Interviewer: How does a nanobody grip a site where acidic side chains crowd around hydrophobic ones? That is the problem posed by a lipocalin-like domain-containing protein from Tenacibaculum.

The target sequence: MKKLVLALFLGLLTFTVKAQEVETILTSGKWFIESIQEKGEEPELASNKTDEWLVFSKDGKVEENHFGDSKTFSWTYDKSKKMIKLSGDETIFHRVIEISESKLIIELVEDLENSDDNLMITYIK

The starting nanobody: QVQLQESGGGLVQPGGSLRLSCAASGFTFSKYRMSWVRQAPGEGREWVSSITHKDGRPYYADSVKGRFTIARDNVKNTLYLLMDSLKSDDTAVYYCARTRGEIIYLSWGQGTQVTVSS

Backbone model:
Amino acid sequence: MKKLVLALFLGLLTFTVKAQEVETILTSGKWFIESIQEKGEEPELASNKTDEWLVFSKDGKVEENHFGDSKTFSWTYDKSKKMIKLSGDETIFHRVIEISESKLIIELVEDLENSDDNLMITYIK
Amino acid sequence: QVQLQESGGGLVQPGGSLRLSCAASGFTFSKYRMSWVRQAPGEGREWVSSITHKDGRPYYADSVKGRFTIARDNVKNTLYLLMDSLKSDDTAVYYCARTRGEIIYLSWGQGTQVTVSS
């Protein structure tokens, strides 16, 4: 009884830490676009990597900046789907493919039932 | 190689009109949202207008609504901005930009100068 309860408690704690780890990395600094890739194509490097960035904040806001022009969206993260939902004038879905301290790879999801036109985007810190 | 080439800028009096063009090459134009962005002297870049690729739906900054019209020609691979009722605050370099989805800027043109002065 005690060992089984302790194992479940540790499992829940580990799960919670992993969920916070993704959002902690997202909110840890500026993300600069590095490249895009259409399905079946070679990656294309972004033409301007230093003046175009995203900042996710823990208060649920994300700022997008293009050479000093900023727009703010709301964001949430769905761990079960690995999906970032950005809400502004339109709703945008970014599926997290890879995230680390220095790299974020997302799939821009335009049609949940058809991925043929989805774009892969790589960001770096 | 992706290329975006703006043209049609110039000097115009307040209340005047200009038509900007952006010739696009090196990518499948009809797959991308296209945008106009401007930069006044000493300022950051300001989004002006966008037009979607799927249904050609236009979007405008509040500062230009009712005065500017964005359009695209997917046969000629050309983006347009028709600017009416120009004001001195519209003085800027106007850039054509290729985007995908909402607000992912991928490539930029060299810009065309618009000057509104009496």

Designer: All structures and binding outcomes here are computed, and none is measured. Numbering runs sequentially along each chain, with no antibody scheme. Each round makes substitutions in the parent, the best binder so far.

Interviewer: Could Y59L+R98Q give the binder a tighter hold on the target?

Designer: No, the predicted hold is looser. In the parent, Y59 in CDR2 hydrogen-bonds to target E90, and R98 in CDR3 forms a salt bridge with target E44. The variant has no reliable pose, perhaps because both acids lose a partner.

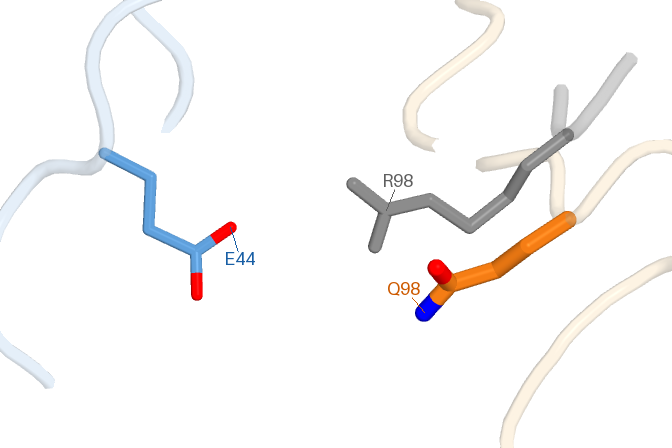
R98Q is shown with target E44, the old side chain in gray, the new in orange and the target in blue. In every panel, a dashed line is a polar contact in that particular model; only those that persist from model to model count as bonds in the text.

Interviewer: Tell me plainly whether R98Y+I103H helps or harms binding.

Designer: It harms predicted binding. These CDR3 substitutions remove the charge paired with target E44 and the hydrophobic side chain against target E64 and F73. Either loss could matter, and the variant cannot be placed confidently.

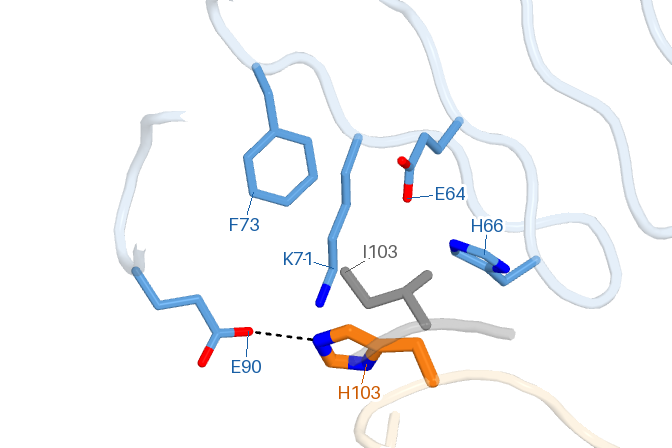
I103H is shown with target E64, H66, F73 and E90.

Interviewer: What happens to binding when the binder carries T52S+R100K+E102L?

Designer: Modelled binding probably stays level, so the parent remains. In CDR3, K100 preserves arginine's salt bridge to target E110 and hydrogen bond to the target D117 backbone. L102 removes a negative charge beside target E90 but only grazes it. Binder position 52, in CDR2, makes no steady contact either way.

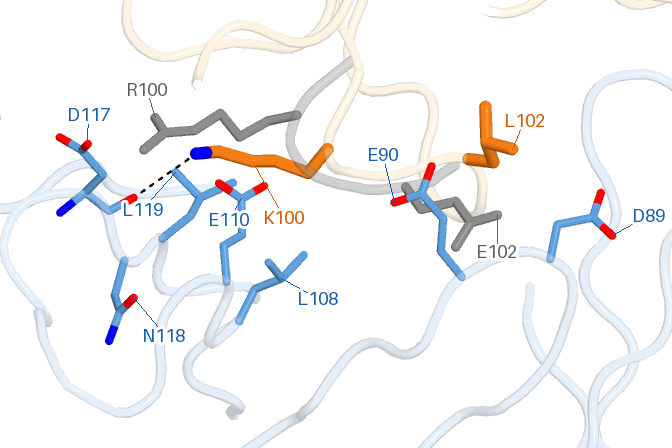
R100K+E102L is shown with target E90, E110, D117 and L119.

Interviewer: Could Y32N+I104P tighten the hold?

Designer: No, a looser hold is predicted. The parent's Y32, in CDR1, hydrogen-bonds to target E38, while I104 in CDR3 rests against target I121. With both changed and no trustworthy pose, neither substitution takes the blame alone.

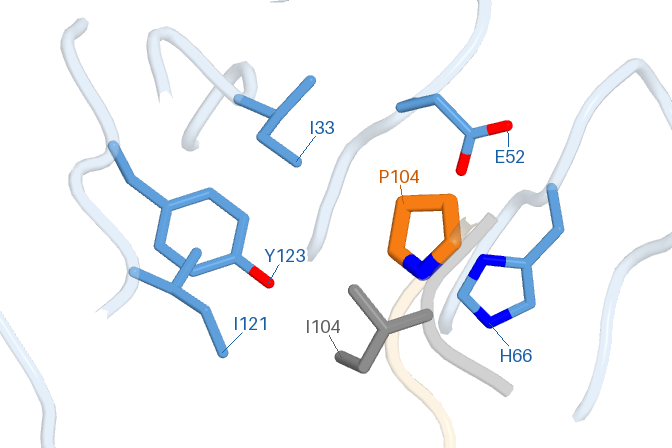
I104P is shown with target I33, H66 and I121.

Interviewer: Does R33Q+Y105K help or harm?

Designer: Neither, really, by prediction. Q33 in CDR1 gives up a salt bridge to target E90. K105 in CDR3 keeps tyrosine's contact with target H66, adds target F67 and pairs with target D69. Gain and loss may cancel, and neither substitution is kept.

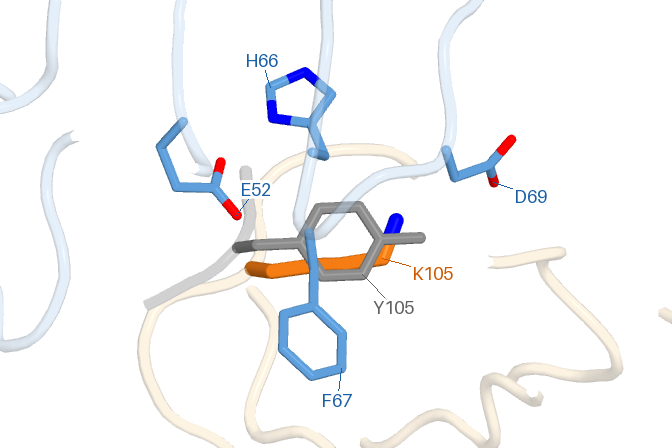
Y105K is shown with target H66, F67 and D69.

Interviewer: What happens with H53R+Y105K?

Designer: Computed binding probably deteriorates. The parent's H53, in CDR2, only brushes target E110, and its Y105 lies against target H66. The variant's placement is uncertain, so contacts cannot explain this, but extra positive charge evidently guarantees nothing on this acidic surface.

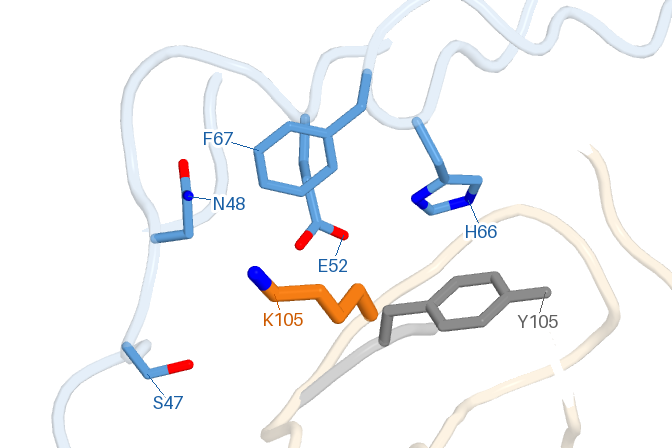
Y105K is laid onto the parent's pose, with target E52, H66 and F67.

Interviewer: Could T99V+I103R give a tighter hold?

Designer: Yes, a far tighter predicted hold, and this becomes the parent. Where isoleucine simply leans on target E64 and F73, R103 forms a salt bridge with E64, hydrogen-bonds to the target E90 backbone and lies along target H66, F73 and I92. Its own backbone also bonds to H66. Arginine's long stem and charged tip seem suited to this mixed patch. Binder position 99, also in CDR3, has no steady contact before or after, though it could contribute through loop shape.

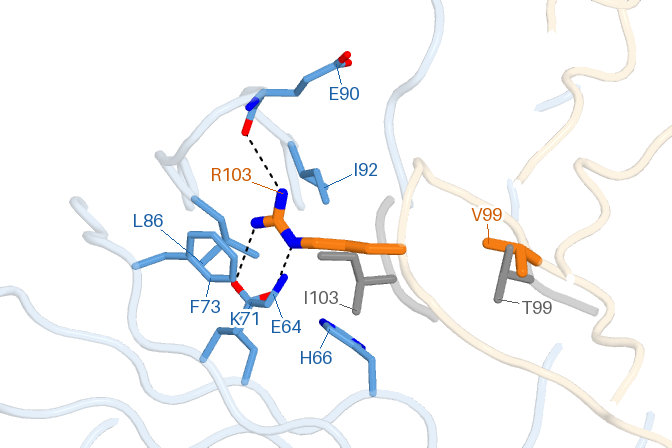
T99V+I103R is shown with target E64, H66, F73, E90 and I92.

Interviewer: Plainly, does R103G+I104P help or harm?

Designer: It helps predicted binding, and both are carried forward. G103 surrenders arginine's network and the pose shifts. P104 keeps target I121 while trading target E52 and L108 for I36 and L119. The binder's framework W47 now meets target F67, with a hydrogen bond between their backbones. Flexible glycine beside rigid proline may let the loop settle differently. I104P fares worse alongside Y32N, so context seems to matter.

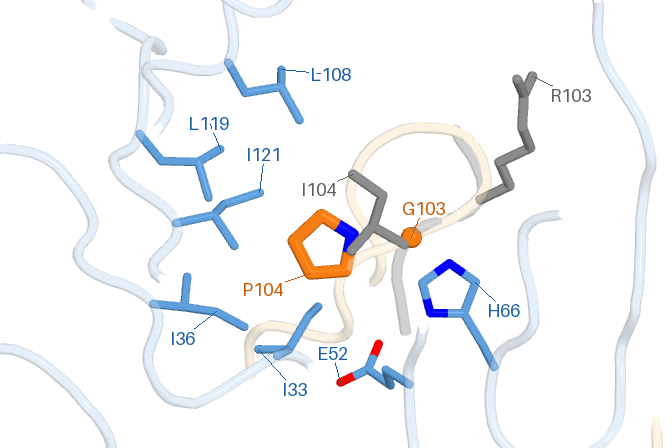
R103G+I104P is shown with target I36, H66, L119 and I121.

Interviewer: What happens when the binder carries R100K+Y105F?

Designer: Predicted binding probably weakens. K100 retains arginine's polar links to target E110 and D117, with less packing against E110. F105 keeps its backbone hydrogen bond to target E52 but no longer rests against that residue. Binder E102 also approaches the like-charged target E90. These small changes may add up.

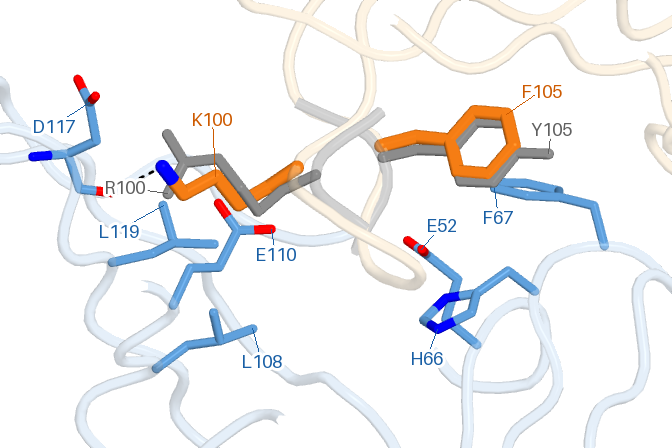
R100K+Y105F is shown with target E52, H66, E110 and D117.

Interviewer: Could R100K+G103I strengthen the grip?

Designer: No, the computed grip is far looser, with no dependable pose. The parent's R100 pairs with target E110, and its G103 just skims target E64, H66 and L108. The shifted loop may no longer accommodate isoleucine, although that substitution is not isolated.

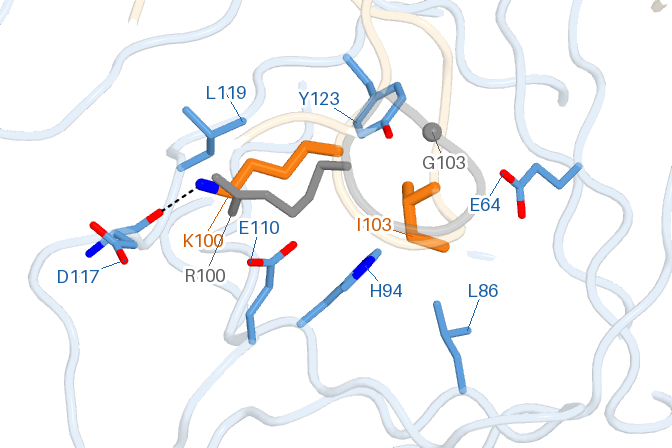
R100K+G103I is shown with target E64, E110, D117 and L119.

Interviewer: Tell me whether P104Q+L106E helps or harms.

Designer: It harms predicted binding greatly. The parent's P104 sits against target I36, L119 and I121, and its CDR3 neighbour L106 against target E38. No convincing pose emerges; plausibly, glutamine suits the hydrophobic patch poorly and glutamate repels E38.

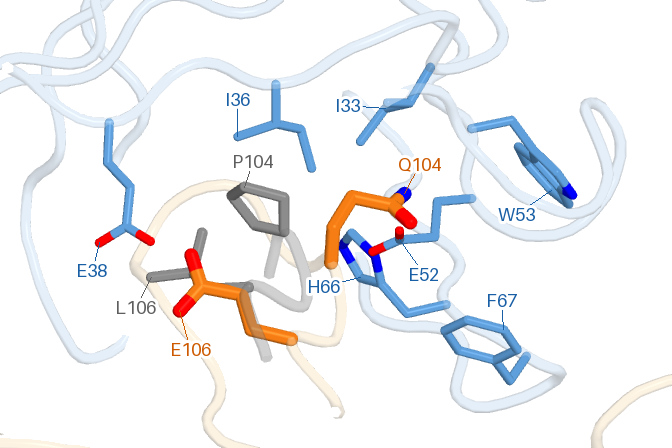
P104Q+L106E is laid onto the parent's pose, with target I33, I36 and E38.

Interviewer: How does binding respond to R33K+P104I?

Designer: It is predicted to deteriorate sharply. K33 loses arginine's proximity to the like-charged target K71 and finds no steady partner. I104 touches target H66 instead of proline's hydrophobic patch, the pose shifts, and binder W47 loses target F67. Hydrophobicity alone seems insufficient to replace proline.

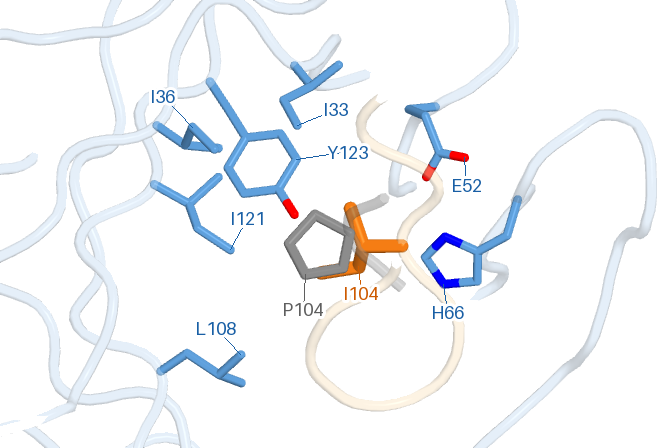
P104I is shown with target I36, H66 and I121.

Interviewer: Could V99Q+R100K+E102Y give a tighter hold?

Designer: Yes, the modelled hold is tighter, making this the parent. Binder E102 touches target K71 and F73; Y102 extends that to target E64, H66 and I92, and hydrogen-bonds to the backbones of target E64, D69 and K71. A neutral ring with a hydroxyl plausibly suits this acid-rimmed patch. K100 keeps its links to target E110 and D117, and Q99, like valine, has no steady contact. Binder R33 and R57 gain salt bridges to target E90 and D89, respectively. Credit belongs to the combination.

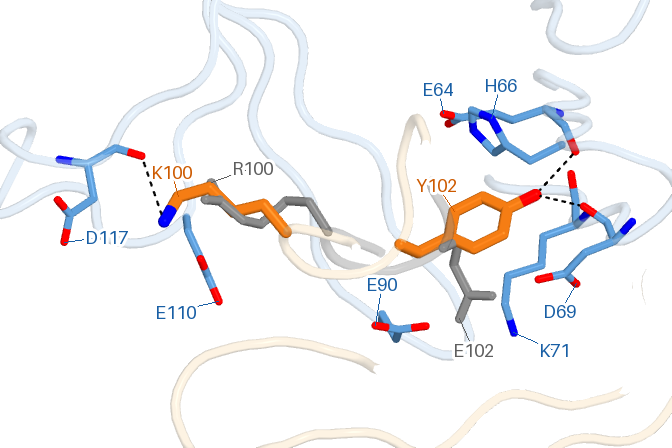
R100K+E102Y is shown with target E64, H66, D69, K71, E110 and D117.

Interviewer: Does R57P+Y102L help or harm?

Designer: It does great harm to predicted binding. P57 in CDR2 loses the salt bridge to target D89. L102 contacts target F73 and E90, and its backbone bonds to target H66, but tyrosine's bonds to the target backbone disappear. Both losses may contribute.

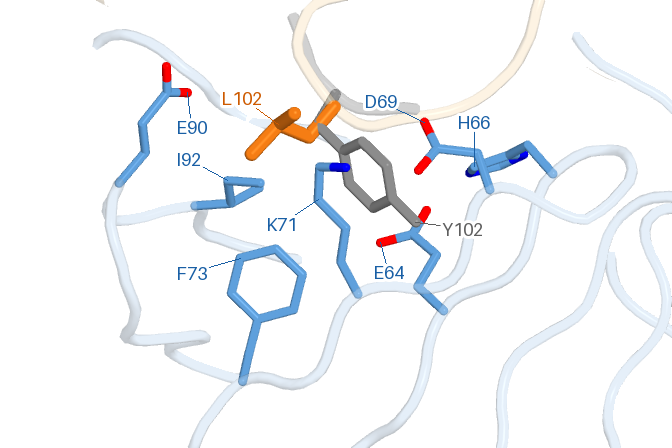
Y102L is shown with target H66, F73 and E90.

Interviewer: What happens with R98Q+Y102T+P104T?

Designer: Binding is expected to fall steeply. Q98 loses arginine's salt bridge, which in this parent is with target E38. T102 hydrogen-bonds to target E64 but covers less surface than tyrosine. T104 keeps target L119 and I121 while losing target I33, I36 and H66. The interface thins in several places at once.

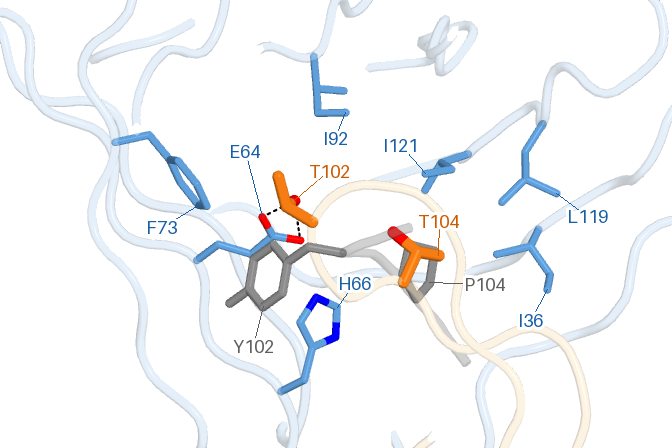
Y102T+P104T is shown with target E64, F73, I92, L119 and I121.

Interviewer: Could K100R+Y102E+P104I tighten the hold?

Designer: No, the predicted hold is far looser. R100 maintains the links to target E110 and D117, but E102 retains only target F73 and I92, and I104 only target H66. The pose shifts and binder W47 loses its backbone bond to target F67, echoing the earlier P104I round.

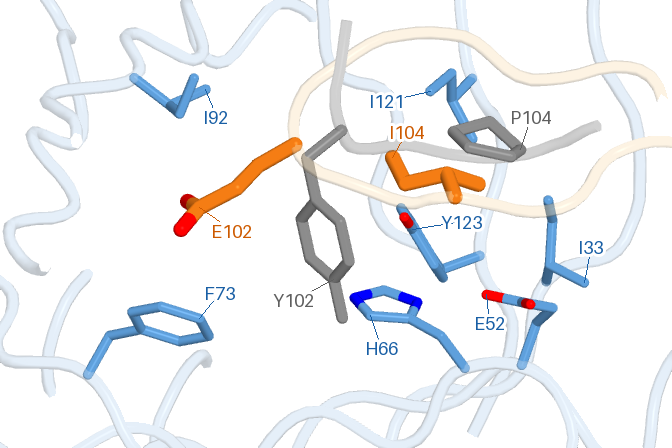
Y102E+P104I is shown with target H66, F73, I92 and I121.

Interviewer: Which design is best overall?

Designer: The parent from round thirteen, predicted to bind far better than the start. Its net substitutions, all in CDR3, are T99Q+R100K+E102Y+I103G+I104P.

Its sequence: QVQLQESGGGLVQPGGSLRLSCAASGFTFSKYRMSWVRQAPGEGREWVSSITHKDGRPYYADSVKGRFTIARDNVKNTLYLLMDSLKSDDTAVYYCARQKGYGPYLSWGQGTQVTVSS

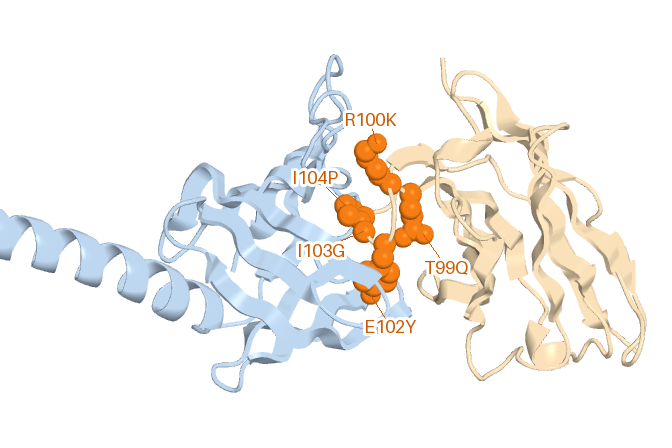
The final complex shows the target in pale blue and the binder in pale orange, with side chains that differ from the start as orange spheres.

Interviewer: What does this target want from a binder?

Designer: The predictions favor a CDR3 with tyrosine at 102, offering a ring and hydrogen bonds around target E64, H66 and K71, then glycine at 103 and proline at 104 to meet target I36, L119 and I121. Binder position 100 pairs with target E110 as either lysine or arginine. Binder R33, R57 and R98 answer the surrounding acids, while its aromatic W47, Y105 and W108 gather around target F67.

Because substitutions come in groups, individual preferences remain inferences. In this pose, the predictions argue against shrinking binder Y102, putting isoleucine at 103, replacing P104, placing an acid at 106, or removing the salt bridges of R57 and R98.